Fitting a minibinder to the edge of a bacterial assembly factor

The site posed a problem of mixed chemistry. It offered an exposed beta strand, with backbone groups free to hydrogen bond, beside a helix, and both carried charged side chains interspersed with greasy ones. A binder had to cover the nonpolar patches while compensating the polar groups for the water they lost.

The target was a bacterial metal-sulfur cluster assembly factor, or possibly one domain of it: MANPTSEVIYDALTAVMDPELNLNIVDLGLIYDVKVDEKNEAHVIMTLTSMGCPMGQSIAKDVEQATLGIEGVKDVLVEVTFEPPWNMNMMSDFAKDALGIN

The starting design was a minibinder of 76 residues: GRRVEWTPADENGRLSIFMQTDEVILYRSVNAEEAFRSPEQRERVLRLLDYMESLLEPGDTEALREIAELRRLLRQ

Backbone model:
Amino acid sequence: MANPTSEVIYDALTAVMDPELNLNIVDLGLIYDVKVDEKNEAHVIMTLTSMGCPMGQSIAKDVEQATLGIEGVKDVLVEVTFEPPWNMNMMSDFAKDALGIN
Amino acid sequence: GRRVEWTPADENGRLSIFMQTDEVILYRSVNAEEAFRSPEQRERVLRLLDYMESLLEPGDTEALREIAELRRLLRQ
Repeated sequence: MANPTSEVIYDALTAVMDPELNLNIVDLGLIYDVKVDEKNEAHVIMTLTSMGCPMGQSIAKDVEQATLGIEGVKDVLVEVTFEPPWNMNMMSDFAKDALGIN
Repeated sequence: GRRVEWTPADENGRLSIFMQTDEVILYRSVNAEEAFRSPEQRERVLRLLDYMESLLEPGDTEALREIAELRRLLRQ
């Protein structure tokens, strides 16, 4: 029986896309933290590129589904926060290049 | 405003719990049968509901009522 790690969850989250920017949420720097406890329950702490994004519930649901689909994960809580606020420096170099901002 | 929604089990048997405020979105799904039958799983949902309530204000009456209704059903 596999015990999922935060690294496995981060990798799975690269499949979750921001529908406006067409980039995955990990490259966009939207994942602030991933915690997995001793009972294999995951807590994903993330943000969105703007406060008031109407896709927030949909993205949170996608994150929950991607994380819950990992072997060994028993439960998932997704928390979207705007503290601290997201900024463009949180993106990977790949994402910055893809958007033409660096 | 602040919203709380929860749904009965979907086609996969999962009950979803959602909250949105100006500062946070929370989303969780749980196995519905376990949430109502397993003391451990029930307590985990109740703790989530307590956390959600702590993020609301007394004037959030609809959101508080949604939390209270699910809490009541779980405690039967």

All the structures and binding effects here were predicted by computation, and none was measured at the bench. In the starting model, the binder's third strand paired with the target's strand, Ile25 facing the target's Val80 and Tyr27 its Val78. Each variant was compared with the working design, the best up to that point, and every substitution was in the binder.

In the E5S/I25L variant, predicted recognition of the target was much poorer. Glu5, on the first strand, had only grazed the target's Gln57, and serine made no lasting contact. Leu25 kept isoleucine's packing against the target's Gly56 and Val80, and its backbone bond to Val80. The contacts did not explain the loss, though leucine's lower preference for strands may have contributed.

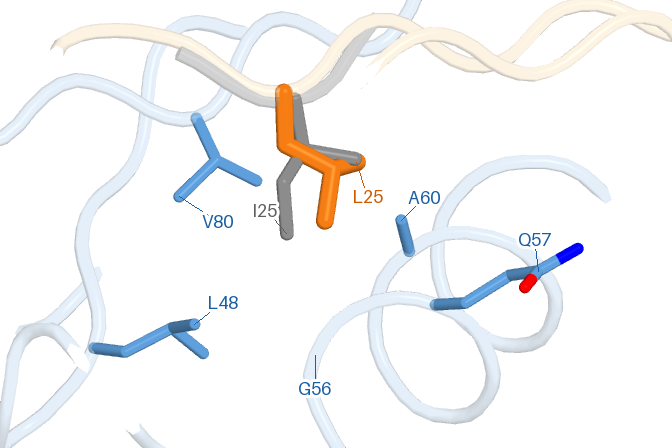
I25L is shown with target Leu48, Gly56, Gln57, Ala60 and Val80, with the old side chain gray, the new one orange and the target's residues blue. These views use one predicted model apiece and draw its polar contacts as dashes; a bond that most other predictions lack is treated as absent in the text.

With V24F/R28H, binding was expected to fall far below the working design. On the pairing strand, Val24 had rested against the target's Glu79, whereas the bulkier phenylalanine only brushed its Val80, Thr81 and Phe82. Histidine replaced Arg28's salt bridge to the target's Asp75 with hydrogen bonds to that residue and the Val76 backbone. The binder's Arg14 also left the target's Leu68 for Glu64. Neither substitution could be singled out.

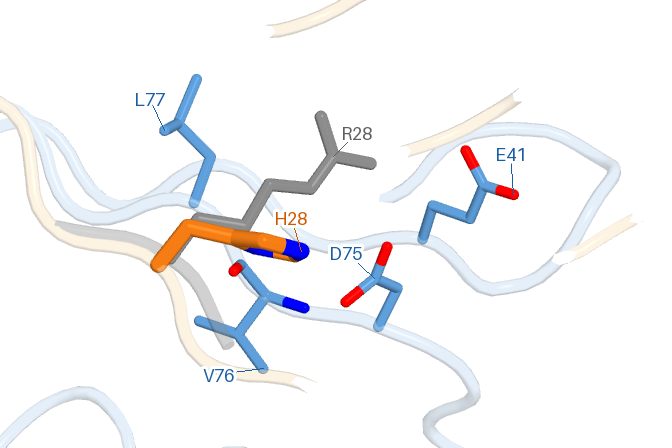
R28H is shown with target Glu41, Asp75, Val76 and Leu77.

A strand and helix pair, S29I/R44S, greatly weakened predicted binding. Ser29 had hydrogen bonded to the target's Glu64, which an isoleucine side chain cannot do. Arg44, on the second helix, had formed a salt bridge with the target's Glu41, albeit near the like charge of its Lys39. The variant could not be placed reliably, so blaming these polar partnerships was only an inference.

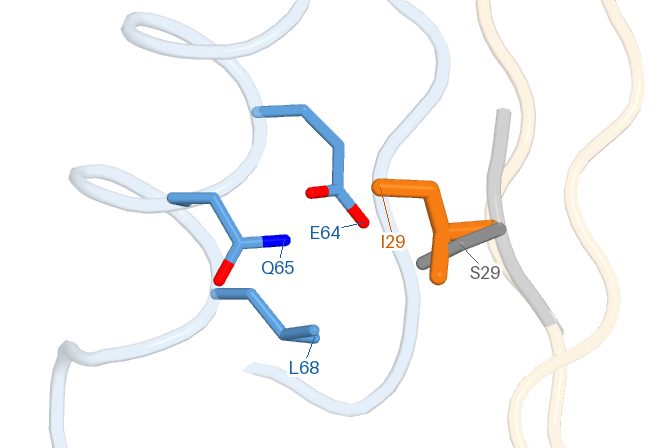
S29I is laid onto the earlier design's pose beside target Glu64, Gln65 and Leu68.

For R14V/I25V, modelled recognition was far poorer, again without a dependable pose. Arg14, on the second strand, had lain against the target's Leu68, and Ile25 against its Gly56 and Val80. Both replacements were shorter and may have left those surfaces uncovered.

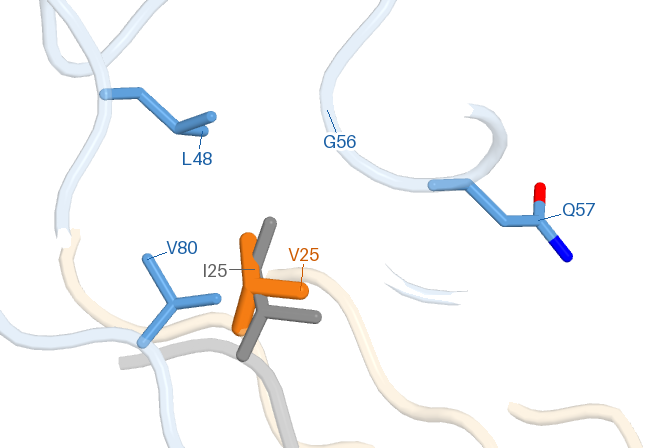
I25V is shown with target Leu48, Gly56, Gln57 and Val80.

With I25Q alone, binding was expected to drop steeply, and no trustworthy pose emerged. Glutamine put a polar amide where a hydrocarbon had met the target's Gly56 and Val80. Together with the leucine and valine variants, this suggested a spot that needed nonpolar character and perhaps isoleucine's particular shape.

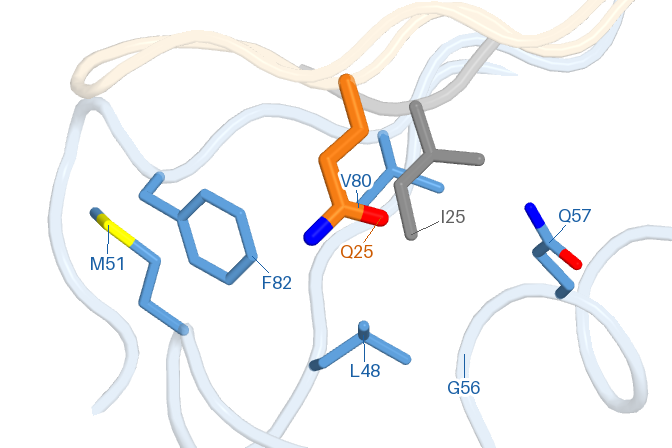
I25Q is shown with target Leu48, Met51, Gly56, Gln57, Val80 and Phe82.

In the middle of the pairing strand, L26R/Y27D sharply weakened predicted binding and left the pose uncertain. Leu26 had packed on the target's Glu79, while Tyr27 had leaned on Lys61 and Glu64 of the target's helix. Aspartate removed that broad ring, brought negative charge toward Glu64 and suited a strand poorly, although Arg26 could have shared the blame.

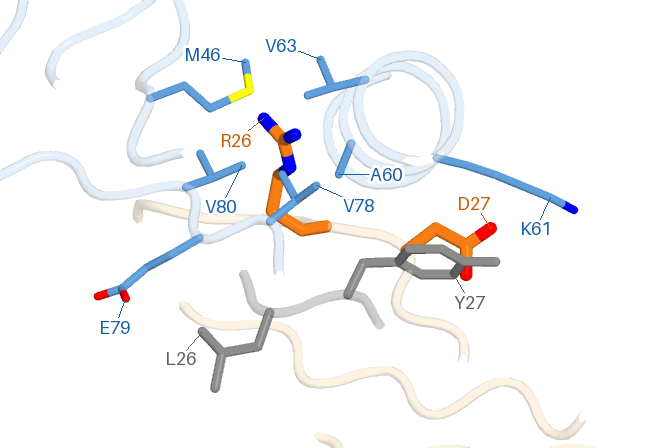
L26R/Y27D is laid onto the earlier design's pose, with target residues including Ala60, Lys61, Val78, Glu79 and Val80.

In the E5K variant, predicted recognition was essentially intact, and the working design stayed unchanged. Lysine had no persistent contact where glutamate had skimmed the target's Gln57. Tolerance of a charge reversal suggested that position 5 mattered little, hinting that leucine had been the trouble in E5S/I25L.

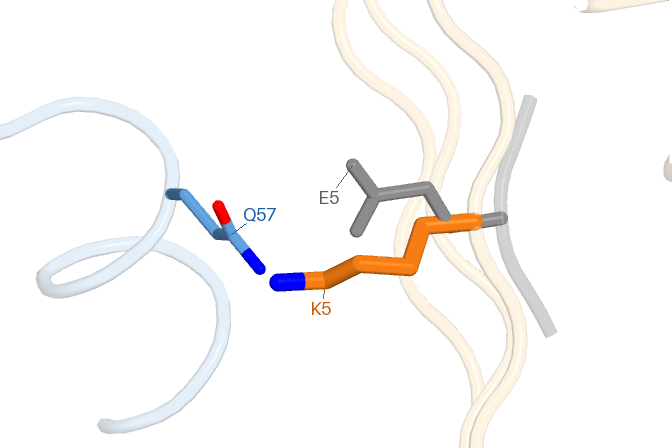
E5K is shown with target Gln57.

With V24K/R28M, binding was expected to increase, and this became the working design. Lys24 turned valine's simple packing on the target's Glu79 into a salt bridge. Met28 gave up arginine's bridge to the target's Asp75 and lightly touched its Val76 and Leu77. However, the binder's Arg14 took over Asp75 and bonded to the target's Lys74 backbone, while Ser29 settled against its Glu64. Better charge matching was a plausible explanation, but the credit belonged to the pair.

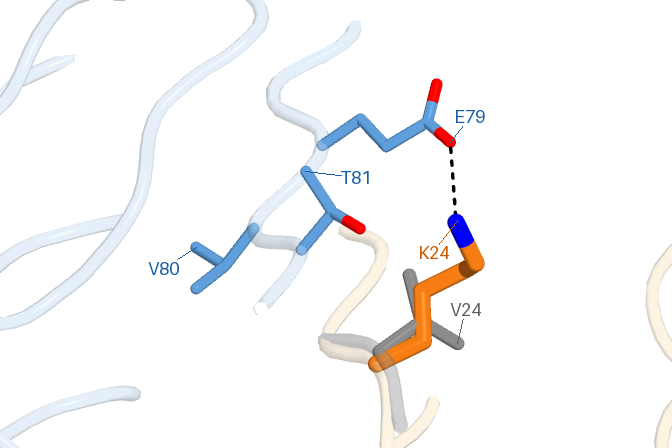
V24K is shown with target Glu79, Val80 and Thr81.

On the second and third strands, R14P/N31S greatly weakened computed binding. Proline lost Arg14's hold on the target's Leu68, Lys74 and Asp75, and serine lost Asn31's backbone bond to Asp75. The binder's Ser29 also unpaired from the target's Val76, and its Arg3 released Gln57. Proline lacks a backbone amide hydrogen and may have distorted the sheet, though it was not tested alone.

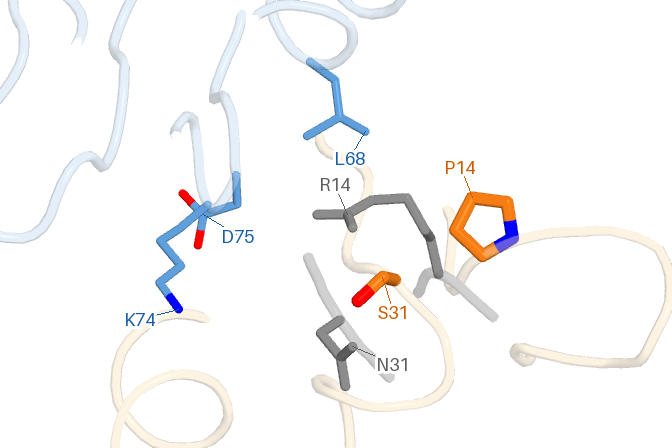
R14P/N31S is shown with target Leu68, Lys74 and Asp75.

In the K24N/I25N variant, predicted recognition was far poorer, with no reliable placement. Asparagine could supply neither Lys24's charge for the target's Glu79 nor Ile25's nonpolar bulk for its Gly56 and Val80. The result fitted the earlier sensitivity at position 25.

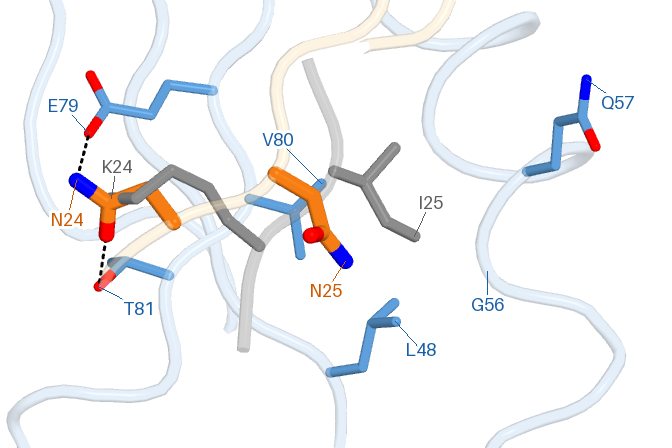
K24N/I25N is shown with target Leu48, Gly56, Gln57, Glu79, Val80 and Thr81.

With D22P, binding was expected to rise, and the substitution was carried forward. In the loop before the pairing strand, aspartate had grazed the target's Met51, and proline grazed both Met51 and Phe82. Such faint contacts hardly explained the gain. Proline may have stiffened the loop, or helped by removing a charge near greasy residues.

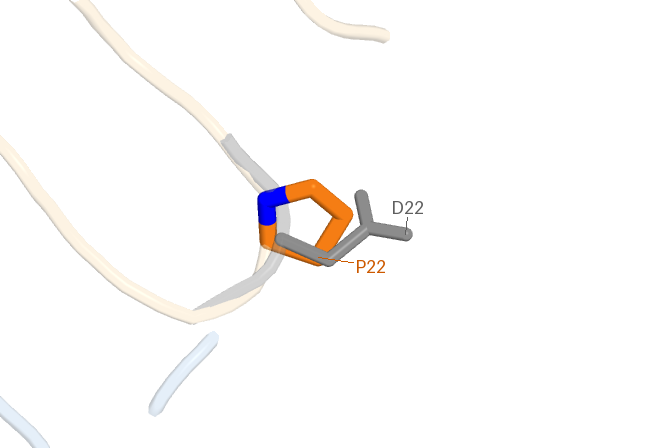
D22P is shown with no target residue close enough to be drawn.

Another strand and helix pair, L26F/Y51R, left predicted binding about as it was and was not kept. Phe26 packed on the target's Glu79 as leucine had. On the second helix, Arg51 formed a salt bridge to Glu79, which tyrosine had scarcely reached. An added salt bridge evidently did not guarantee an overall gain.

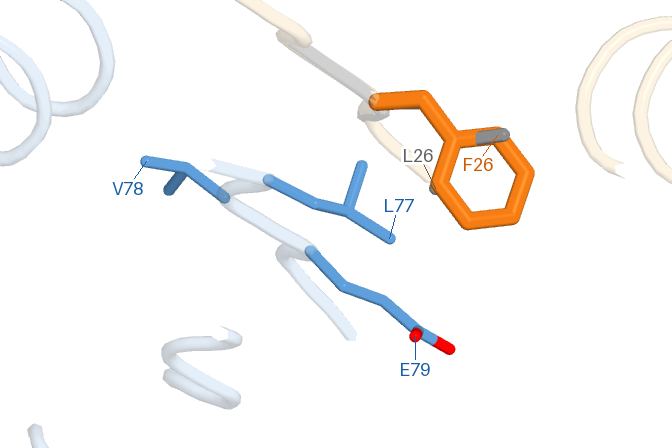
L26F is shown with target Leu77, Val78 and Glu79.

For P22Y/M28G, modelled recognition was much poorer, and the pose was unresolved. Pro22 had been in light contact with the target's Met51 and Phe82, and Met28 with its Val76 and Leu77. Since those contacts were slight, added flexibility seemed a likelier cause, with proline gone from the loop and glycine in the strand.

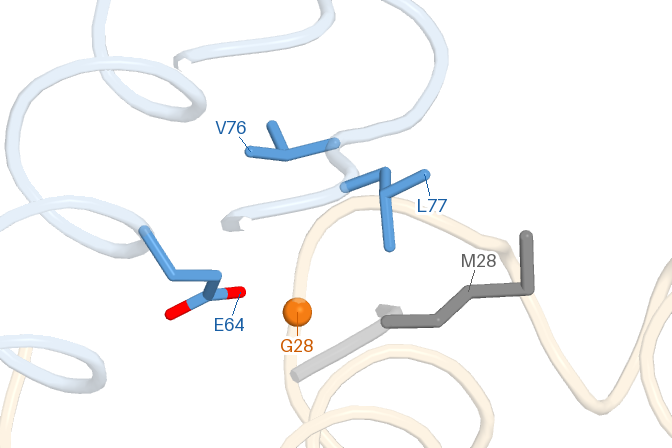
M28G is laid onto the earlier design's pose beside target Glu64, Val76 and Leu77.

With E23D/S29G, binding was expected to decrease greatly. In the loop, Asp23 skimmed the target's Val80, Thr81 and Phe82 just as glutamate had. Gly29, however, lost serine's hydrogen bond and packing with the target's Glu64 and its backbone pairing with Val76, while the binder's Arg14 shifted off Leu68 and Lys74. As with S29I/R44S, this pointed toward the serine without isolating it.

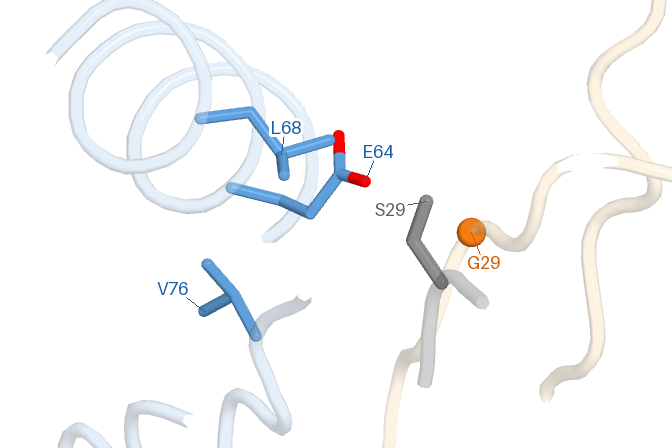
S29G is shown with target Glu64, Leu68 and Val76.

On the pairing strand and second helix, M28Y/Y51R strengthened predicted binding and became the working design. Where methionine had only brushed the target's Val76 and Leu77, tyrosine packed on both, and also packed against and hydrogen bonded to its Glu41. A ring with a polar tip seemed well suited to this mixed patch. Arg51 again bridged to the target's Glu79, and the binder's Arg44 traded Asp75 for Asp37. Because Y51R had brought no gain alongside L26F, tyrosine was the likelier contributor, though that remained unproven.

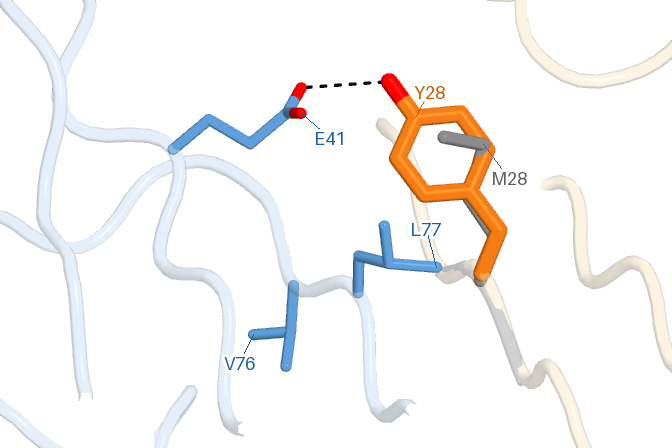
M28Y is shown with target Glu41, Val76 and Leu77.

In the F18W variant, predicted recognition was about the same, so the second strand kept its phenylalanine. Tryptophan extended the packing from the target's Gln57 to its Ala60 and Lys61. The binder's Gln20 gained a hydrogen bond to Gln57 and Tyr27 one to Lys61, but Arg3 lost its bond to Gln57, perhaps offsetting the additions.

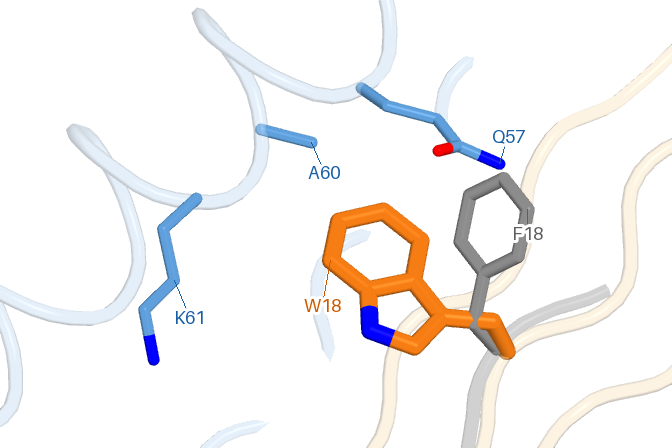
F18W is shown with target Gln57, Ala60 and Lys61.

With L26I/N31R, binding was expected to stay level, and neither substitution was kept. Ile26 lost leucine's packing on the target's Glu79 and merely grazed its Leu77 and Val78. Arg31 retained the backbone bond to the target's Asp75, added a salt bridge to it and packed on Lys74, while the binder's Gln41 let go of Asp75. Gains and losses may have cancelled.

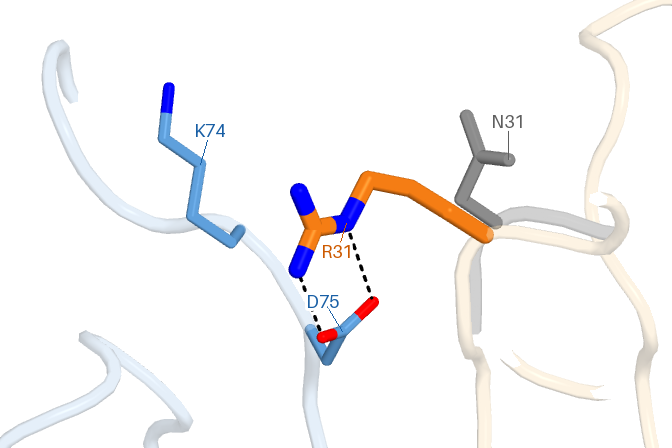
N31R is shown with target Lys74 and Asp75.

The best design overall therefore carried D22P/V24K/R28Y/Y51R relative to the start, and was predicted to bind far better, with a confidently modelled interface: GRRVEWTPADENGRLSIFMQTPEKILYYSVNAEEAFRSPEQRERVLRLLDRMESLLEPGDTEALREIAELRRLLRQ

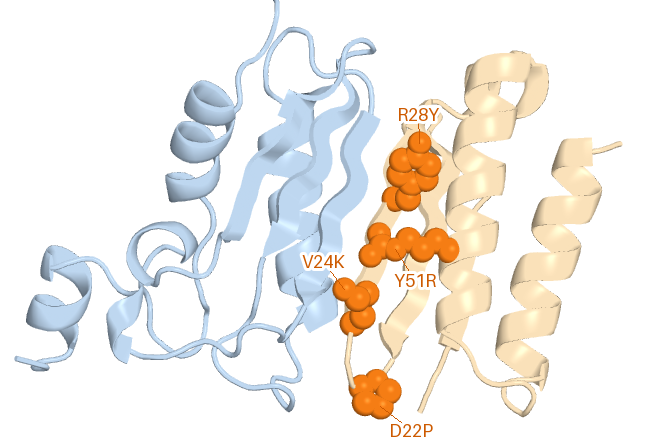
The final complex is shown with the target pale blue, the binder pale orange and the side chains that differ from the start as orange spheres.

What the predictions favored, above all, was a continuous strand pairing binder positions 25, 27 and 29 with the target's Val80, Val78 and Val76. Along it they favored isoleucine at 25 over the target's Gly56 and Val80, tyrosine at 27 against its helix, serine at 29 for its Glu64, and tyrosine at 28 spanning its Glu41, Val76 and Leu77. Around this core they favored proline in the loop at 22 and positive side chains facing the target's acids: Lys24 and Arg51 for Glu79, Arg14 for Asp75, and Arg44 for Asp37 and Glu41. Positions 5, 18, 26 and 31 allowed some latitude. The predictions argued against a polar residue at 25 and, less directly since these came in pairs, against reshaping that isoleucine, stripping the ring from 27, or putting glycine or proline into the contacting strands.